Mutating a nanobody against archaeal elongation factor 1-beta

The starting design was a nanobody modelled against helices and an adjoining loop of archaeal elongation factor 1-beta. All structures and outcomes here were computed, so each statement about binding is a prediction from a modelled interface, not a measurement.

Target sequence: MATVGVIIQVVPGSPDADFDKISEECSKLIKAFAETERVDVKLEPMAFGLKAIKLLFLMEEEKGDLEPLEEQLKKVEGVQNAETIDVRRTIG

Starting nanobody: DVQLQASGGGSVQAGGSLRLSCVASQNVSSFKALGWYRQVPGSQRERVALIFGDILVYAGSVEGRFTISRDNAKNSIYLQMNNLKPEDSAVYYCRAVDDNGYWGQGTQVTVSS

Folding the sequences together gives this model.
Amino acid sequence: MATVGVIIQVVPGSPDADFDKISEECSKLIKAFAETERVDVKLEPMAFGLKAIKLLFLMEEEKGDLEPLEEQLKKVEGVQNAETIDVRRTIG
Amino acid sequence: DVQLQASGGGSVQAGGSLRLSCVASQNVSSFKALGWYRQVPGSQRERVALIFGDILVYAGSVEGRFTISRDNAKNSIYLQMNNLKPEDSAVYYCRAVDDNGYWGQGTQVTVSS
């Protein structure tokens, strides 16, 4: 049984987006899919006043492909894009 | 609070089929995820199948043999299990997730050689 560390980047469509609400909804979807208790959230500045939302979590590799999760994250109100930017197998 | 009632377990010979049902106390279309899980004594519960939004996800060990589905009118989710193998023997649980996760009581599936 292998655990992977995952980073998904969510890009809101506007600098006026409610980043806290988007982060909360995305975290709920991640918890439902990955069955993890913890999602770490980081806001990072981008160009033109936009911010990226990085969502960091652990997931068992056997829970499968991340494409279903990405598709549902893109449907969150205010989200322009969602994509997995890092997947690393953890030790232990 | 959400209540889930799982049923449909039983004993069957290898190669046989069973259909599990899980009735929810509220509309199943309102959940972020609906799933079936199984547990063998001494092991962690493992996810077997998931409805996640409009997408179906399966564990590799059951793909092609099991089908998860839902019936919104009956507030139910189902697991059709075909070509059953002895290693599929377990207690099966349904789960629904909104902001919280809810578990049904288990239903035993026993597959004999």

Residues are numbered sequentially along each chain, not by an antibody scheme. The nanobody's CDR2 supplied F52, which lay among target L29, A32, F33, P68, L69 and Q72. Beside it, I55 and V57 rested on target P68, while D54 hydrogen-bonded to Q72 and formed a salt bridge with K75. K32 in CDR1 lay against target K28 and L29. In CDR3, V97 touched target A32 and D99 paired with K28. Framework residues Y37 and R47 engaged target E35, and R47 also hydrogen-bonded to the backbone of F33 and K63. Each variant was built on the running best, initially this design, and compared with it.

F52T+V97P was strongly disfavored by the calculation. The variant could not be placed reliably on the target, so its contacts are unknown. Threonine is small and polar and may have left bare much of the hydrophobic patch that F52 had covered, while proline could have distorted CDR3 near target A32.

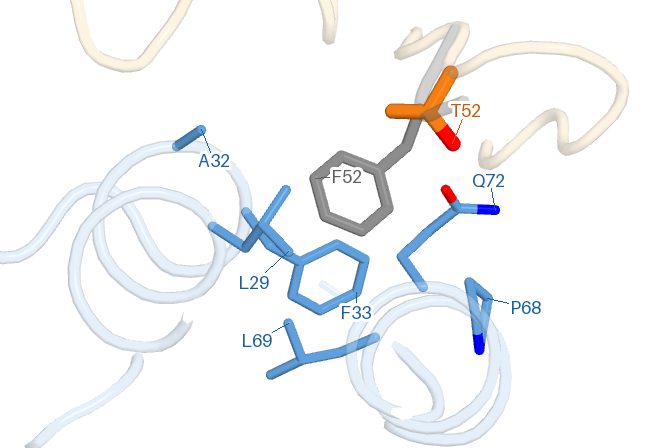
F52T laid onto the earlier design's pose near target L29, F33, L69 and Q72, with the old side chain gray, the new one orange and target residues blue. In every panel, a dashed line is a polar contact in that particular model; the description keeps to bonds found in a majority of the models.

S30D+V57H scored below the starting design and also lacked a dependable pose. Binder S30 had made no lasting contact, whereas V57 had touched target P68. A bulkier, more polar histidine may suit that nonpolar ring poorly, though the added charge in CDR1 could also have mattered.

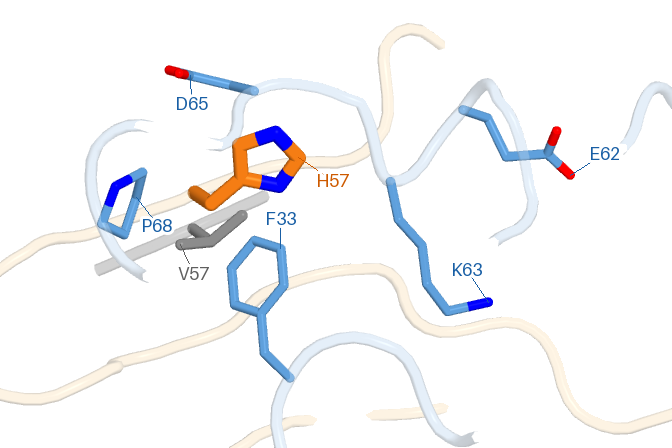
V57H with target F33, K63, D65 and P68.

F52W+I55Y was predicted to bind much more weakly. Both mutations enlarged side chains that already met the target around P68. With no trustworthy pose to inspect, crowding is only a plausible explanation.

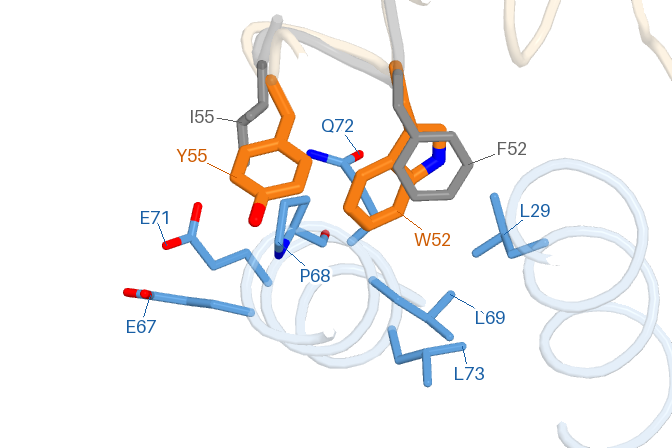
F52W+I55Y laid onto the earlier design's pose near target L29, P68, L69, E71 and Q72.

A33P+F52L came out far behind in the prediction, and its position on the target was uncertain. Binder A33 had only grazed target A32, but proline removes a backbone hydrogen-bond donor and may have disturbed the fold. Leucine kept position 52 hydrophobic, and its effect could not be separated from the proline's.

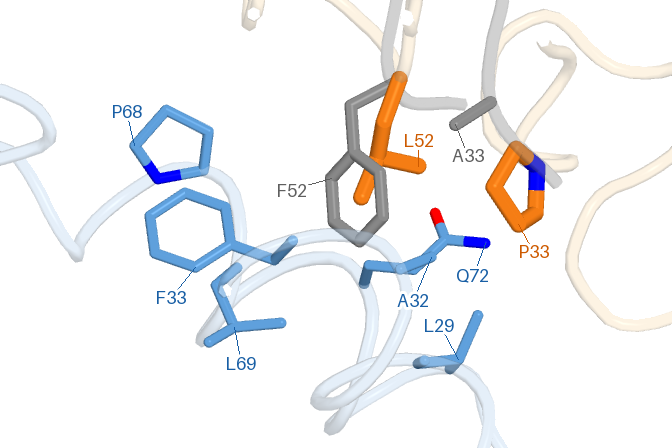
A33P+F52L with target L29, A32, F33, L69 and Q72.

D54Y+D99F scored far below the starting design, with no convincing pose. The two binder aspartates had formed salt bridges with target K75 and K28. Uncharged aromatic rings cannot replace those pairings, which may account for the loss.

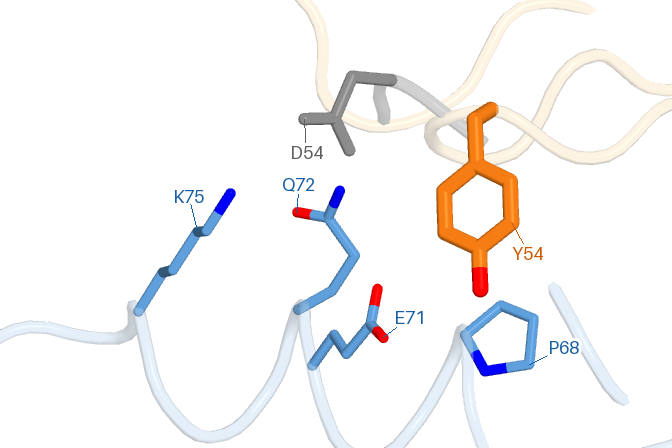
D54Y with target P68, E71, Q72 and K75.

K32V+F52L was favored by the calculation and became the running best. Binder V32 kept the contact with target L29 while removing a positive charge from beside K28. L52 still met L29, F33, L69 and Q72, though no longer A32 or P68. Binder L50 and V57 now reached target F33, while D99 loosened against K28. The smaller leucine may have let its neighbors settle closer. Its presence here suggests that the proline, or that particular pairing, was the trouble in A33P+F52L.

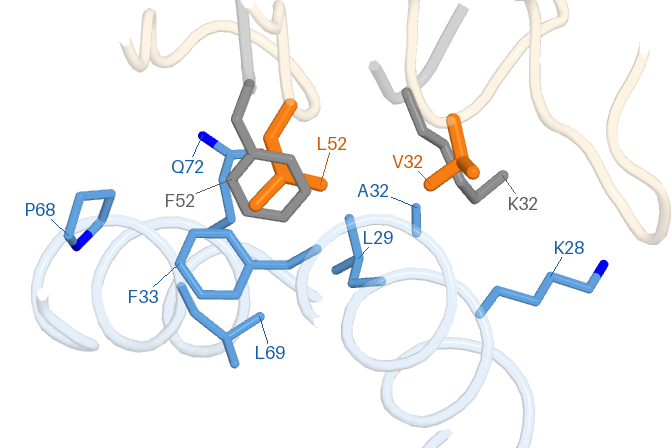
K32V+F52L with target K28, L29, F33, L69 and Q72.

I55Q+V97T was predicted to bind much more tightly and took over as the running best. Binder I55 had been touching target P68 and Q72, and Q55 kept both while also reaching E71. T97 sat against target A32 as valine had. Both mutations add polar groups with little change in size, which may suit partly exposed positions, but the modest contact change does not explain so large a gain.

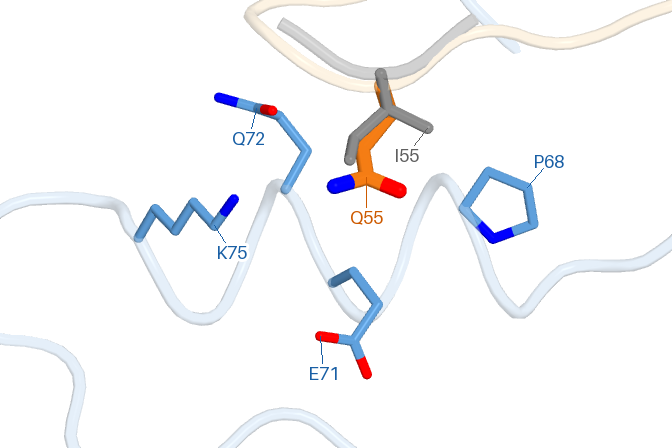
I55Q with target P68, E71, Q72 and K75.

L52S+Q55G came out far behind the running best and yielded no reliable pose. Serine removed most of the side chain that had met target L29, F33 and L69, and glycine removed the one lying along P68, E71 and Q72. Too little of CDR2 may have remained against the helices.

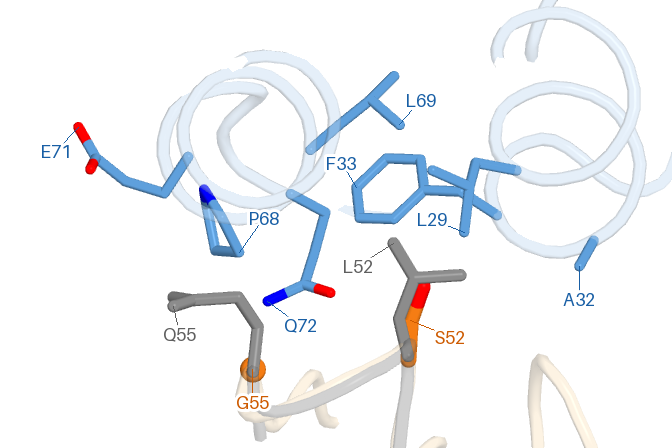
L52S+Q55G with target L29, F33, P68, L69, E71 and Q72.

L50F+G53A scored far below the running best. Binder F50 touched target F33 as leucine had, A53 pressed against Q72 where glycine had hardly reached, and binder R95 gained a salt bridge with E35. However, V57 lost its contact with F33. The added bulk may have shifted CDR2, a reminder that new contacts need not mean a better fit.

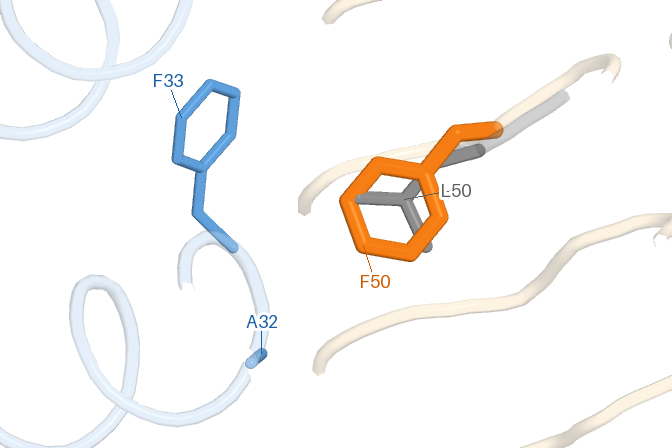
L50F with target A32 and F33.

L50R+D54T was heavily disfavored, and the model could not settle on a pose. Arginine brought a charge to the position facing target F33. Threonine took away the charge with which binder D54 had paired with K75. Either could have been costly.

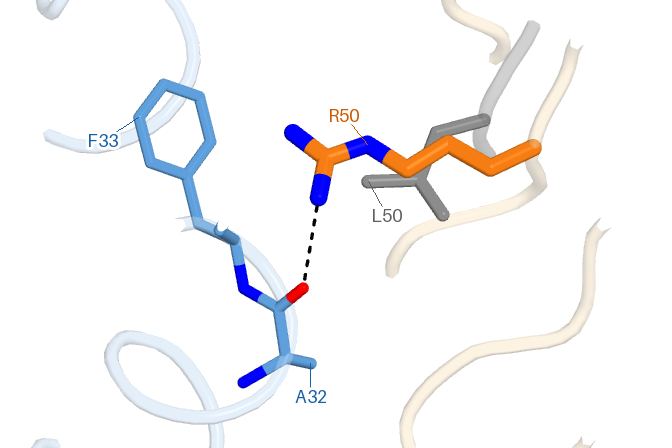
L50R with target A32 and F33.

L50W+G53Y was predicted to bind far more weakly, with no dependable placement. Large rings replaced the leucine beside target F33 and the glycine close to Q72, where there may have been no room for them.

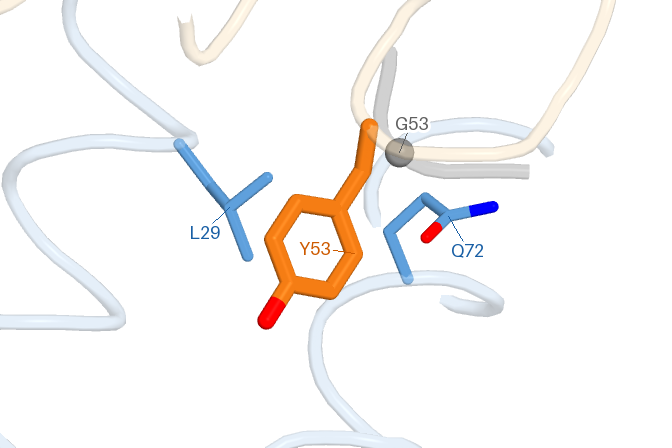
G53Y with target L29 and Q72.

G53S+D54Y came out behind in the prediction. Binder S53 made contact with target Q72, and Y54 kept the backbone hydrogen bond to it, which needs no particular side chain. The contact and salt bridge with K75 were gone, however, a likely contributor to the decline.

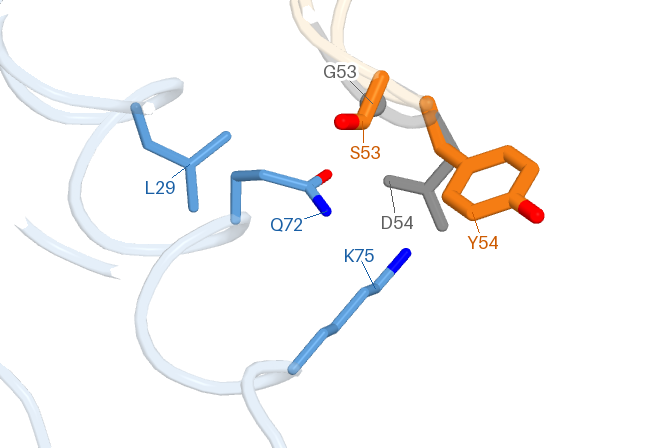
G53S+D54Y with target L29, Q72 and K75.

V32Y+Q55L scored far below the running best. Binder V32 had been touching target K28 and L29, whereas Y32 hydrogen-bonded to K28 but gave up L29. L55 met the same P68, E71 and Q72 as glutamine had. The lost hydrophobic contact may have mattered, as may setting a nonpolar side chain against polar neighbors.

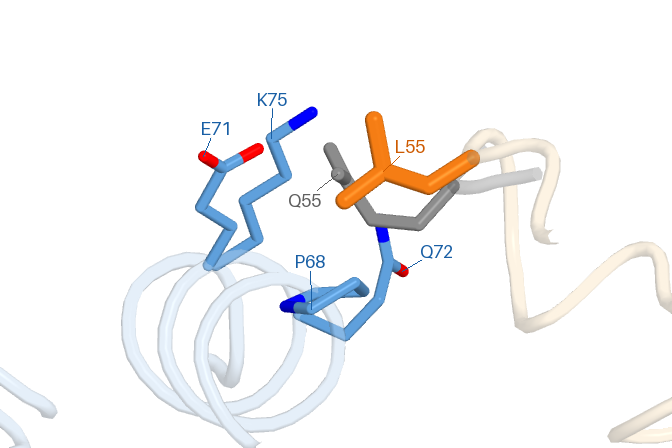
Q55L with target P68, E71, Q72 and K75.

A33L+D99K was strongly disfavored by the calculation. Binder L33 made fuller contact with target A32, but R47 lost its hydrogen bond to the K63 backbone and V57 left F33. K99 found no stable partner, where aspartate had at least brushed target K28. Leucine may have wedged the surfaces apart, and lysine may have been repelled by K28.

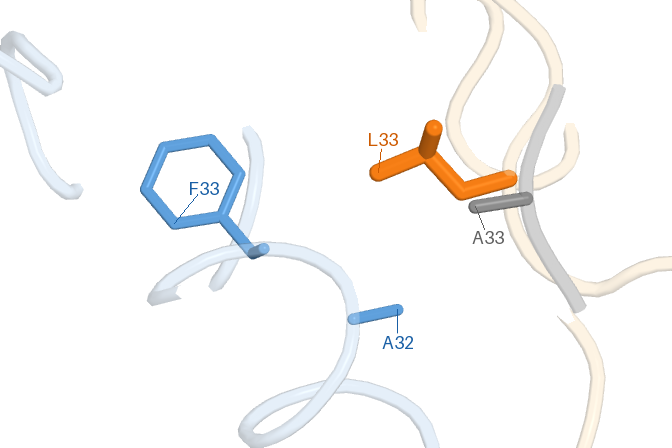
A33L with target A32 and F33.

D54E+D99E was predicted to bind more tightly and became the running best. Each mutation kept the negative charge and lengthened the side chain by one carbon. Binder E54 preserved the interactions with target Q72 and K75. E99 lay against K28 and formed a salt bridge with it, despite approaching the like-charged E24. Elsewhere, binder Q55 gained a hydrogen bond to Q72 and R47 settled against K63. Longer reach plausibly helped, though neither mutation was tested alone.

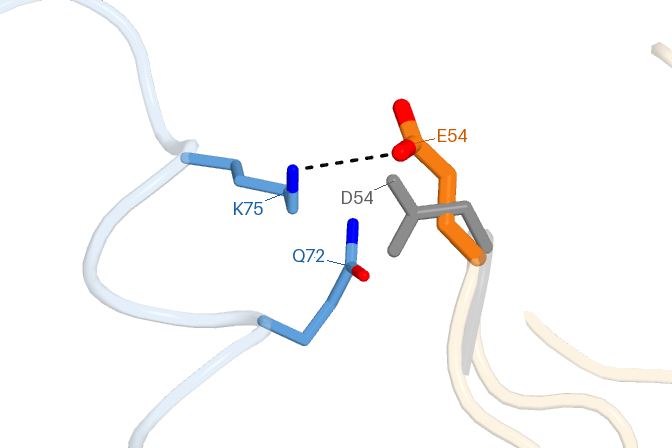
D54E with target Q72 and K75.

E54D+Q55L came out far behind this running best. Binder D54 still paired with target K75 but lay less closely along it. L55 touched P68, E71 and Q72, yet could not form glutamine's side-chain hydrogen bond to Q72. R47 also lost its close fit against K63, and V57 its contact with F33. Since aspartate had served in earlier running bests, leucine is the stronger suspect.

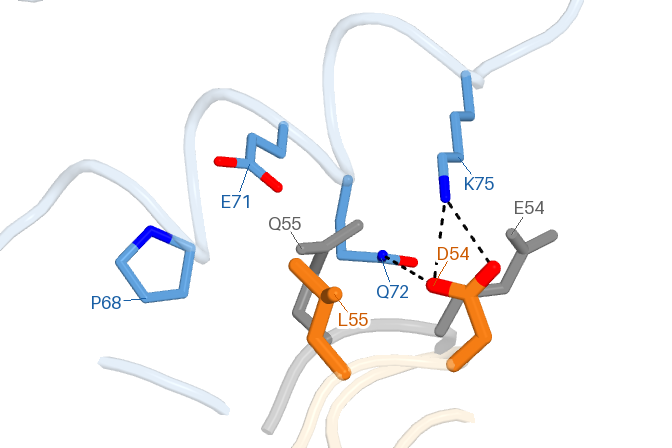
E54D+Q55L with target P68, E71, Q72 and K75.

Q55L+E99L was predicted to bind much more weakly and had no credible pose. The leucines removed the groups behind the hydrogen bond to target Q72 and the salt bridge with K28. Q55L had now fared badly with three different partners, which suggests a preference for a polar side chain there.

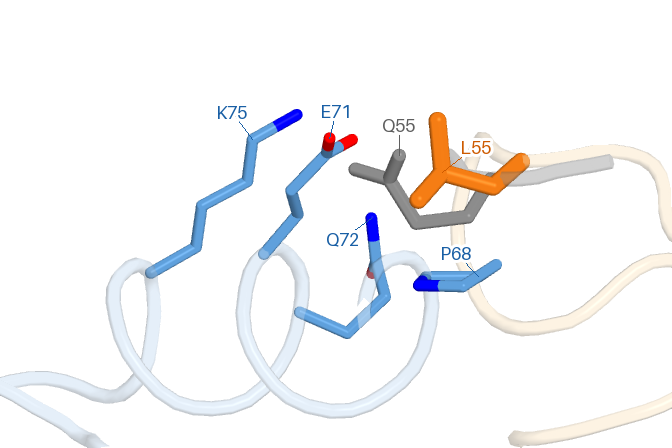
Q55L with target P68, E71, Q72 and K75.

L50E+L52Y scored far below the running best and could not be positioned with confidence. Both binder leucines had touched target F33. A carboxylate and a large, hydroxyl-bearing ring probably matched that nonpolar surface poorly.

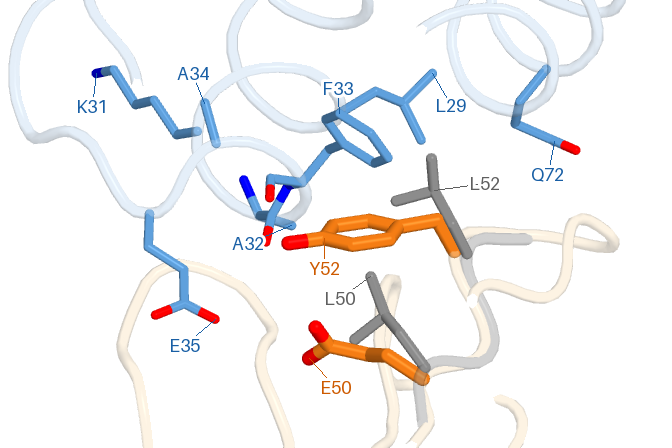
L50E+L52Y laid onto the earlier design's pose near target L29, A32, F33, E35 and Q72.

L52I+G53S was strongly disfavored, and its pose was unresolved. Isoleucine matches leucine in size but branches nearer the backbone, so it may have fitted differently among target L29, F33 and L69. Serine added bulk near Q72 and may have restricted a turn that glycine allowed.

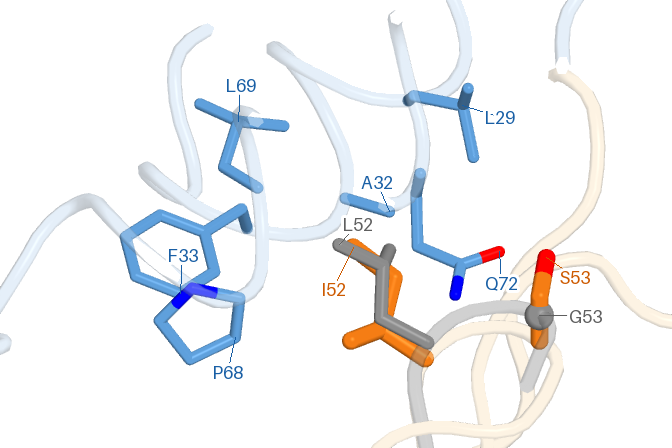
L52I+G53S with target L29, F33, L69 and Q72.

The best design overall was the one reached with D54E+D99E, carrying K32V+F52L+D54E+I55Q+V97T+D99E relative to the start. It scored far above the starting design, and its interface was modelled with confidence.

Final nanobody: DVQLQASGGGSVQAGGSLRLSCVASQNVSSFVALGWYRQVPGSQRERVALILGEQLVYAGSVEGRFTISRDNAKNSIYLQMNNLKPEDSAVYYCRATDENGYWGQGTQVTVSS

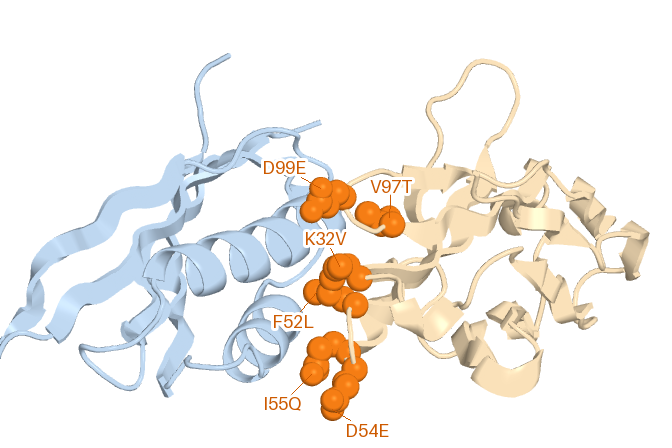
The whole final complex, with the target pale blue, the binder pale orange and side chains that differ from the start as orange spheres.

Against this target, the predictions favor moderately sized aliphatic side chains over the hydrophobic patch. Binder L52 covered target L29, F33 and L69, supported by V32 on L29, L50 on F33, and V57 on F33 and P68. Around that center they favor polar residues: Q55 by target P68 and Q72, T97 by A32, and glutamates at 54 and 99 to reach K75 and K28. Binder Y37, R47 and R95 engaged target E35 in the final model, but were never mutated, so their importance is untested.

The predictions disfavored variants with large rings or charges at binder position 50, tryptophan, tyrosine or small polar residues at 52, leucine at 55, or no acid at 54 or 99. Every variant that replaced binder A33 or G53 also fell behind. Because mutations always came in pairs, these preferences are inferences, but together they point to a compact hydrophobic center, small residues beside it, and a polar rim with acids facing the target's lysines.